The target was the addiction module toxin RelE from an unclassified Theionarchaea, possibly just one domain of it.

Target sequence: MSYDLTFSALALKKLKKLDKRNALHILKKLEKIAHSPAHFLEPLRRINAYKVRAGDYRIIVECDHEQEILFVMTLGHRSAIYKEIQRFKI

The site combined target strand residues D4, L5, T6, F7 and I69 with a helical surface: A9, L12, L15, K16, K20, A23, L24, L27, K28 and E31. The starting design was a 90-residue minibinder with three helices.

Starting sequence: MKKEEEKRNKLRKKYLKEMYDYFSDQVRDLAKELKKLSPNDKKSKDLKALVSIYKKMARTALKLLNALNSNKNSKTDKFLDRFVRPLDDD

The two are predicted to dock like this:
């Protein structure tokens, strides 16, 4: 079962700023997860979301099982992503 | 039909069209770059991978636009609201 991959407005804005190599690395990881989400996702206990690691980048995603969508909420360098997680409701 | 729901649908459609346009433009631009490269160039492999992924993103945007136009689905509508609201807005 393969989920469709899509992005929030914030996540798309951040993706646009990455060079092609880093964008490709992140997108390949996300496609792998979208193919089998249950096997790769590590849940965040304080929010209804998951954190994905792609090198020095961290990606926050949600799964919509009814629409079969892997939704990218935001992404960023590992040093900055913690502040973005705190902006989500606990 | 409520005025607030009409506003939300307008924003959802606007964002999905922007997403579709962005990924479609990226596919076109990357295809031009690919034509300039020899088939054995390492950059050619990476660009082909990006084209494939961006095509899928464009298809997903179109799929969601079609779902929004064809019928009411409150769960899809709720999901799409996440596309238009920044998560880290102060």
């Amino acid at each position: 079962m393969s989920y469709d991959l899509t992005f929030s407005a914030l996540a798309l804005k951040k993706l646009k700023k990455l060079d092609k190599r880093n964008a490709l690395h992140i997108l390949k990881k996300l496609e792998k997860i979208a193919h089998s989400p249950a096997h790769f996702l590590e849940p965040l206990r304080r929010i209804n979301a998951y954190k994905v690691r792609a090198g020095d980048y961290r990606i926050i995603v949600e799964c919509d099982h009814e629409q079969e969508i892997l939704f990218v909420m935001t992404l960023g360098h590992r040093s900055a992503i913690y502040k973005e997680i705190q902006r989500f409701k606990i | 039909m409520k005025k607030e729901e009409e506003k939300r649908n307008k924003l959802r459609k606007k964002y999905l069209k922007e997403m579709y346009d962005y990924f479609s433009d990226q596919v076109r631009d990357l295809a031009k770059e690919l034509k300039k490269l020899s088939p054995n160039d390492k950059k050619s492999k990476d660009l082909k991978a990006l084209v494939s992924i961006y095509k899928k993103m464009a298809r997903t945007a179109l799929k969601l636009l079609n779902a929004l136009n064809s019928n009411k689905n409150s769960k899809t509508d709720k999901f799409l609201d996440r596309f238009v609201r920044p998560l880290d807005d102060d």

All structures and outcomes here were computed, so real binding may differ. Each variant made several swaps in the baseline, the best design up to that point. Swapped residues always belong to the binder, and their contact partners to the target.

## Variant 1

Following K56→R, K75→H and F83→I, the target was predicted to be bound about as well as by the baseline. On helix 2, R56 preserved the salt bridge to target E31. On helix 3, H75 traded a salt bridge with target E66 for a hydrogen bond, while I83 left T6 and F7 but made a backbone hydrogen bond to A9.

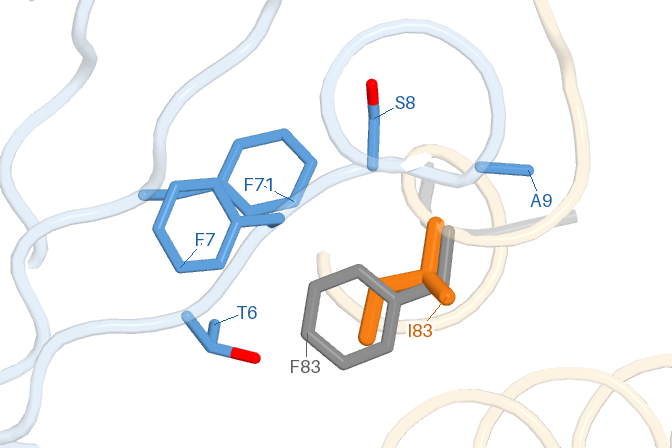
F83→I (old side chain gray, new orange) near target T6, F7, A9 and F71 (blue). Throughout, dashed lines are the polar contacts of just the one model drawn; some don't hold up in repeat predictions, and the text doesn't count them.

## Variant 2

With T60→I, L64→V and L87→F, predicted affinity fell. I60 leaned on target D4 and L5, V64 lost a faint contact with I69, and F87 moved from F88 to L10 and R87. Binder K75 and T76 also lost contacts with target E66 and Q67, possibly outweighing the new packing.

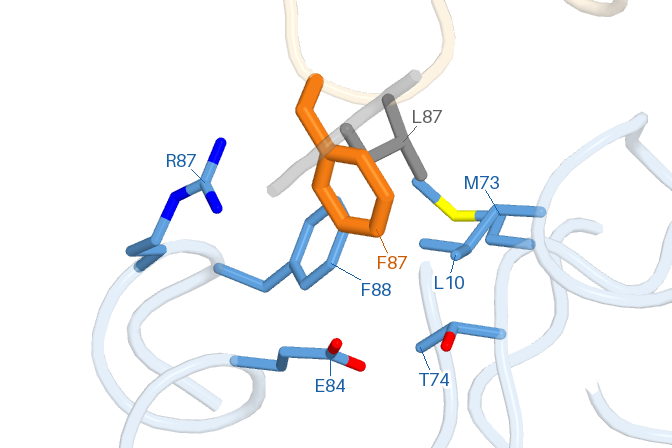
L87→F near target L10, R87 and F88.

## Variant 3

I53→T with N73→W yielded a binder expected to grip less firmly. On helix 2, T53 gave up packing against target L27 to hydrogen-bond with E31, perhaps a poor exchange beside a hydrophobic patch. The loop residue W73 found no lasting partner.

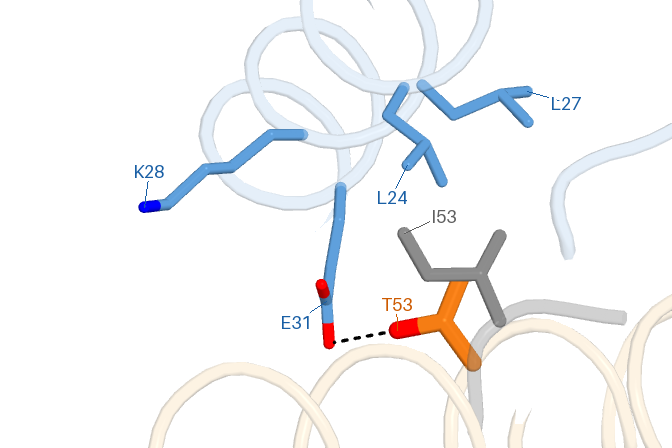
I53→T near target L27 and E31.

## Variant 4

Introduced into the baseline, T60→Y and D90→G impaired modelled binding. The bulky Y60 packed only against target D4, and G90 forfeited the terminal salt bridge to R87. Either swap could have been responsible.

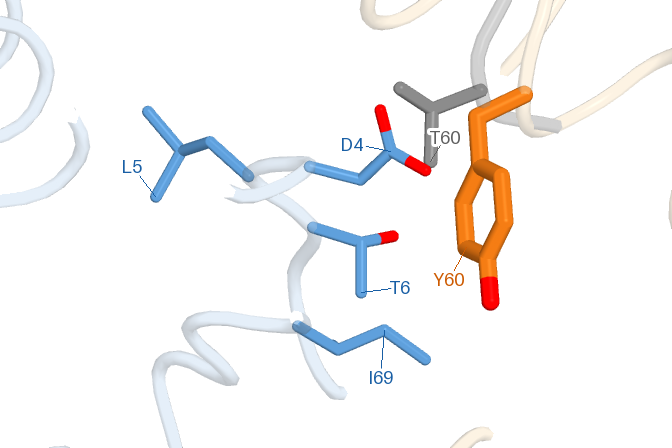
T60→Y near target D4, L5 and T6.

## Variant 5

After M57→A and T60→Y, the target was predicted to be held less well. M57 had rested on target L5 and F7, which alanine scarcely reached. Y60 now lay against target T6 and I69, and binder K63 lost its salt bridge to D4. Uncovering hydrophobic strand residues was plausibly costly.

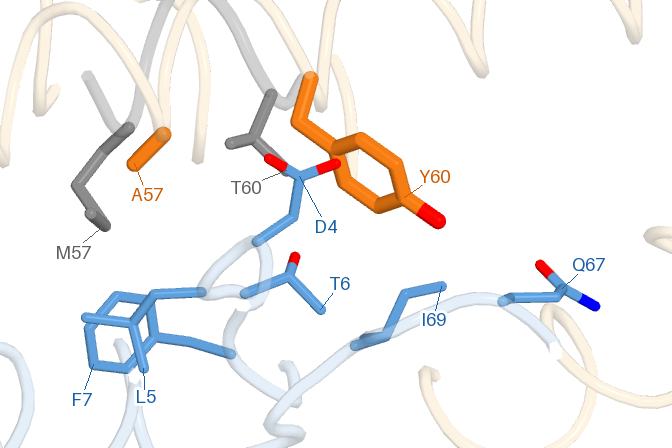
M57→A and T60→Y near target L5, T6, F7 and I69.

## Variant 6

For L47→V and T60→E, computed affinity went down. V47 lost a marginal contact with target K20, and E60 placed a negative charge beside D4. Repulsion may have contributed, but uncharged replacements for T60 had also accompanied losses, suggesting a general preference for a small side chain.

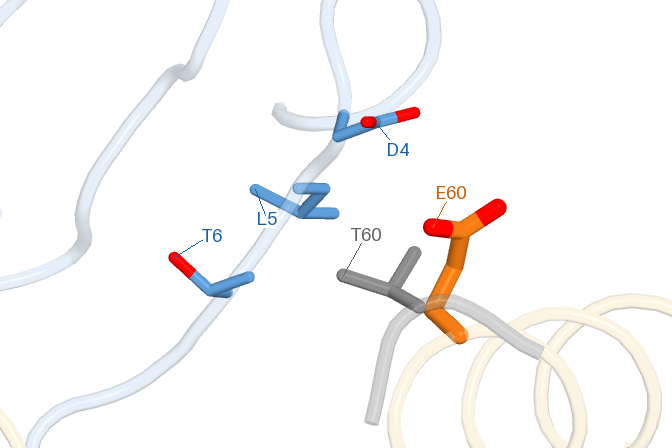
T60→E near target D4, L5 and T6.

## Variant 7

F79→Q with P86→E gave a binder predicted to grip more firmly, and it became the baseline. F79 had packed against target T6, D64, I69 and F71, yet neither new helix 3 residue made a steady contact. The binder shifted, bringing its Y15 onto target F71 and its L64 onto D4. The contacts did not explain the gain, though removing F79 may have let the other helices settle.

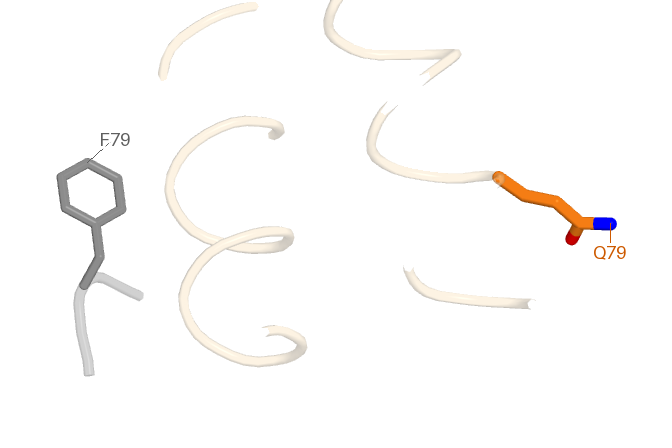
F79→Q, with the old binder overlaid on the new pose and no target residue close enough to draw.

## Variant 8

Placed in this baseline, E18→K and M19→H severely impaired predicted binding. On helix 1, K18 lost light contacts with target A9 and L12, while H19 kept F7 but exchanged T6 for L12. The binder shifted again, perhaps because a rigid ring fitted poorly where flexible methionine had been.

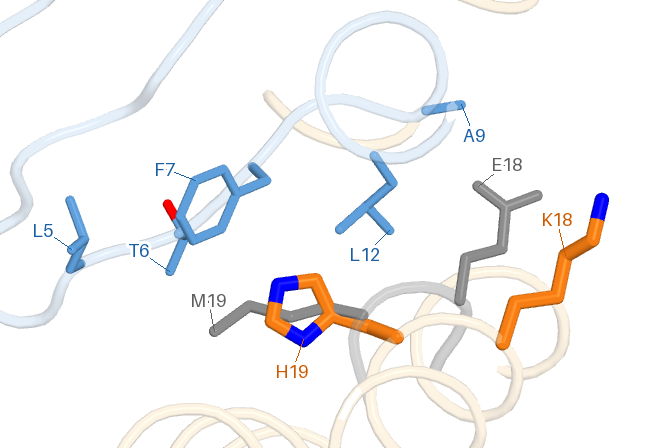
E18→K and M19→H near target T6, F7, A9 and L12.

## Variant 9

Following Y22→E and Y54→R, the target was expected to be bound far less well. The tyrosines had packed against target L12 and K16, and against L27, respectively. The variant could not be placed reliably, so its contacts were unknown, but charges facing leucines were a likely liability.

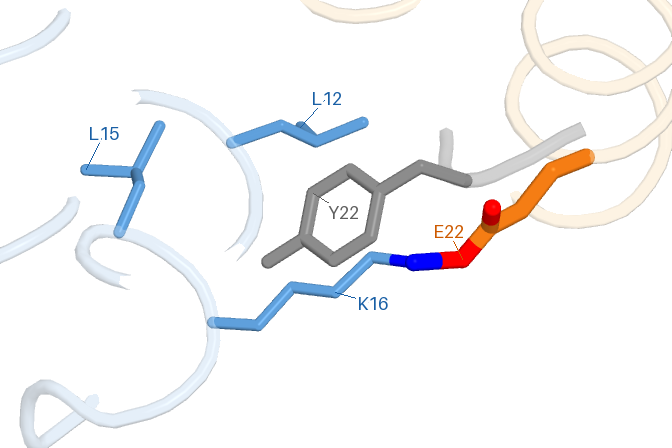
Y22→E near target L12, L15 and K16.

## Variant 10

With L30→M and L47→A, predicted affinity stayed about level. M30 lay against target K20 as leucine had, and either can cover lysine's hydrocarbon stem. A47 lost only a glancing contact with that lysine.

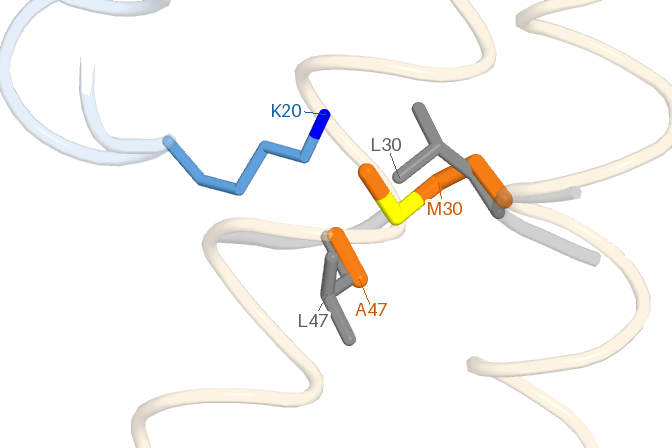
L30→M and L47→A near target K20.

## Variant 11

L16→G with L47→F produced a binder expected to grip far less firmly. G16 lost a faint contact with target T6, F47 packed against K20, and binder L64 left D4. These modest changes hardly explained the drop. Glycine may have destabilized helix 1, or phenylalanine crowded helix 2.

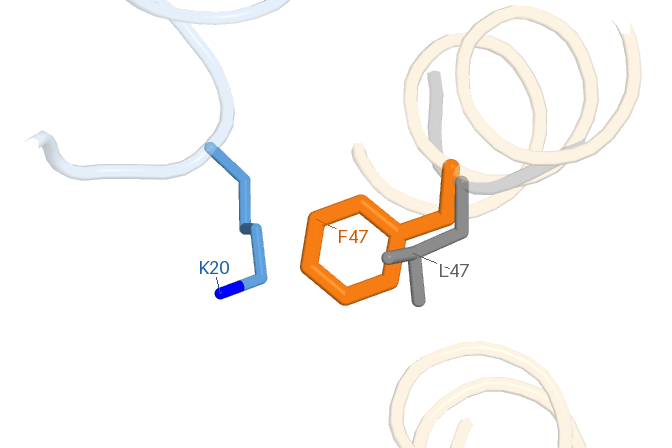
L47→F near target K20.

## Variant 12

Swapped into the baseline, Y22→V, N69→L and K78→P barely altered modelled binding. V22 still packed against target L12 and K16, suggesting that a hydrophobic side chain sufficed without a ring. Positions 69 and 78 had no steady contacts before or after.

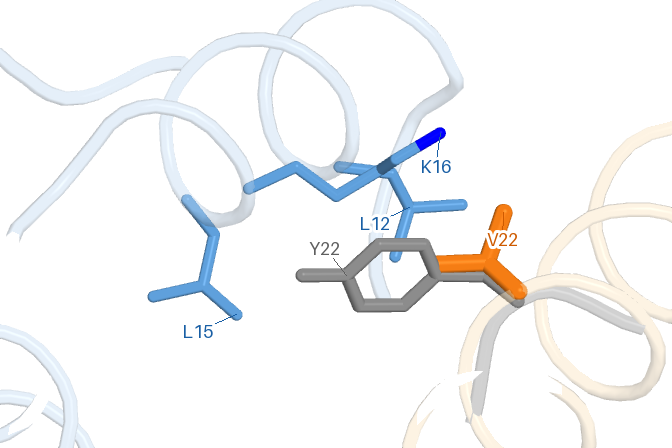
Y22→V near target L12, L15 and K16.

## Variant 13

After E18→Q, M19→L and K56→M, the target was predicted to be held far more weakly. No trustworthy binding arrangement emerged. M56 could not form the salt bridge to target E31, and branched L19 may have suited T6 and F7 poorly, but neither effect was isolated.

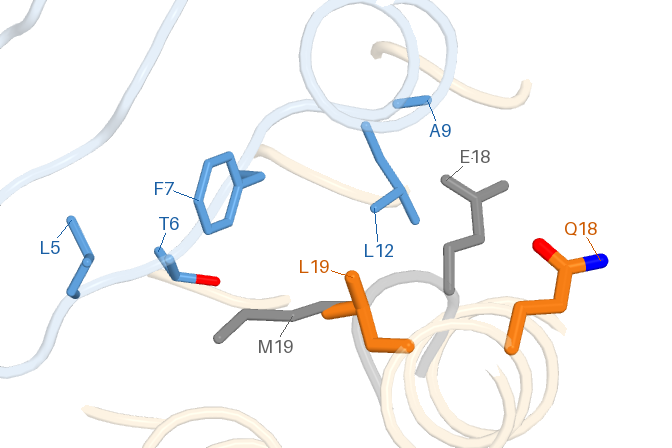
E18→Q and M19→L near target T6, F7, A9 and L12.

## Variant 14

For E33→V and I53→S, computed affinity declined. V33 surrendered helix 1's salt bridge to target K20, and binder L30 also left that lysine. S53 still touched target L27 and hydrogen-bonded to E31, but, like threonine earlier, offered less hydrophobic surface than isoleucine.

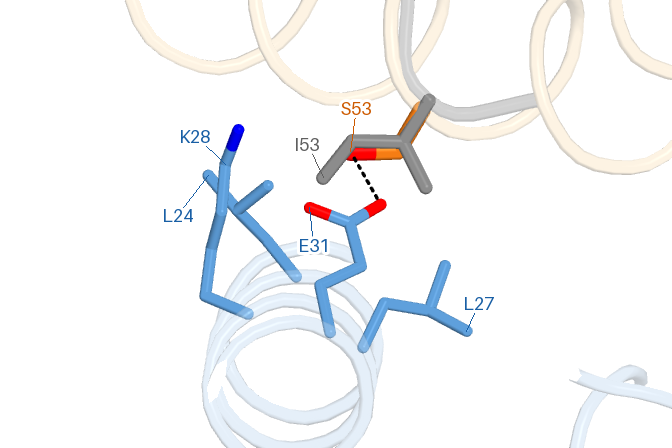
I53→S near target L27 and E31.

## Variant 15

M19→Q, K56→R and M57→L yielded a binder predicted to grip more firmly, and all three were carried forward. Where methionine had only packed, Q19 hydrogen-bonded to target T6 and the F7 backbone while resting on F7 and L12. A flexible amide suits a strand's exposed polar groups. L57 added target L27 to its L5 and F7 contacts, and R56 retained the E31 salt bridge. Any of the three could have helped.

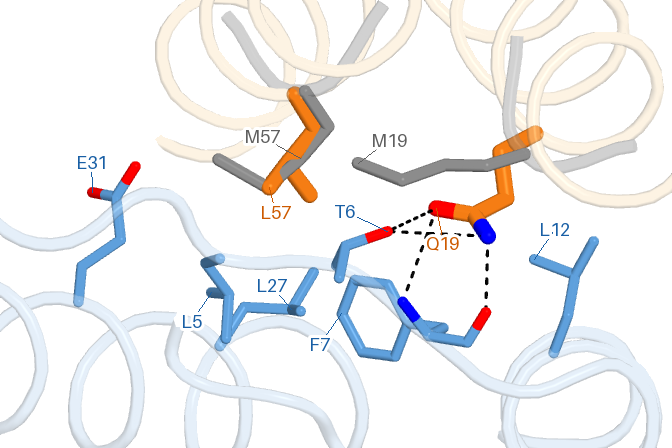
M19→Q and M57→L near target L5, T6, F7, L12 and L27.

## Variant 16

Made in the new baseline, F23→W, A49→N and R56→K sharply weakened predicted binding. W23 kept target F7, L12 and L15, N49 added K28 to its L24 contact, and K56 still paired with E31. However, binder I53 left target E31 and binder L57 left L27. The larger tryptophan may have wedged the surfaces apart.

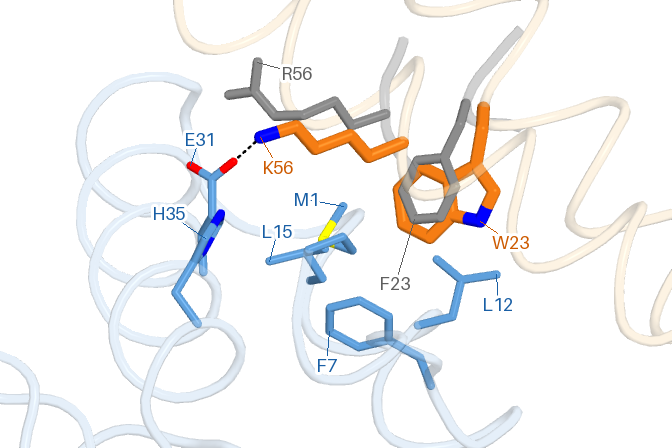
F23→W and R56→K near target F7, L12, L15 and E31.

## Variant 17

Following Y15→T and K75→P, the target was expected to be bound about as well as before. T15 only brushed target F7 and A9, whereas tyrosine had packed on A9, so that contact seemed dispensable. Position 75 had no steady partner either way.

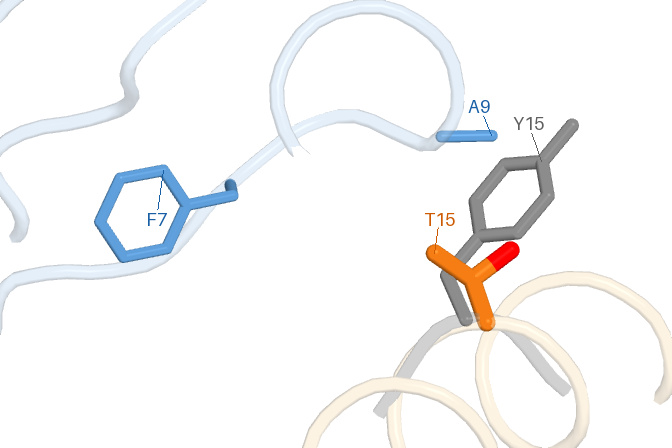
Y15→T near target F7 and A9.

## What the predictions favored

The best design was variant 15, carrying M19→Q, K56→R, M57→L, F79→Q and P86→E. It was predicted to bind far better than the start, with a confidently modelled interface.

Final sequence: MKKEEEKRNKLRKKYLKEQYDYFSDQVRDLAKELKKLSPNDKKSKDLKALVSIYKRLARTALKLLNALNSNKNSKTDKQLDRFVRELDDD

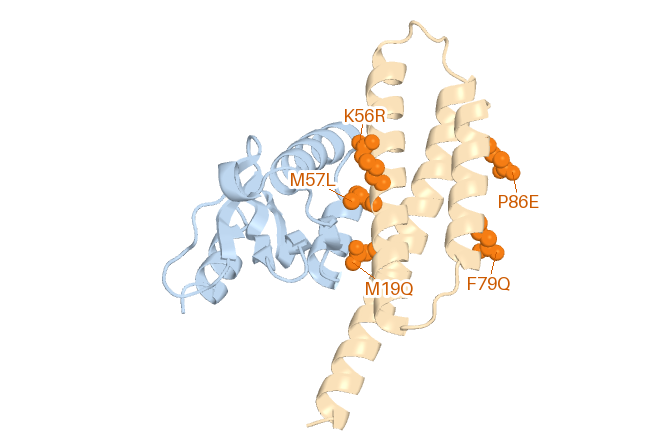
The final complex, with the target pale blue, the binder pale orange and side chains differing from the start as orange spheres.

Since no swap was tested alone, these preferences remain inferences. Binder helices 1 and 2 carried the interface, while helix 3 ended without steady contacts. The predictions favored hydrophobic cover for target L5, F7, L12, L15, L24 and L27, supplied by binder F23, L50, I53, Y54, L57 and tyrosine or valine at 22. They also favored binder Q19 hydrogen-bonding to the strand, and complementary charges around the patch: binder E33 with target K20, R56 with E31, and K63 with D4.

The swaps to avoid, judging by variants with weaker predicted binding, were charges at binder 22 and 54, small polar residues at 53, alanine at 57, histidine or leucine at 19, glycine at 16, extra bulk at 23, 47 or 60, and loss of the charge at 33 or 56.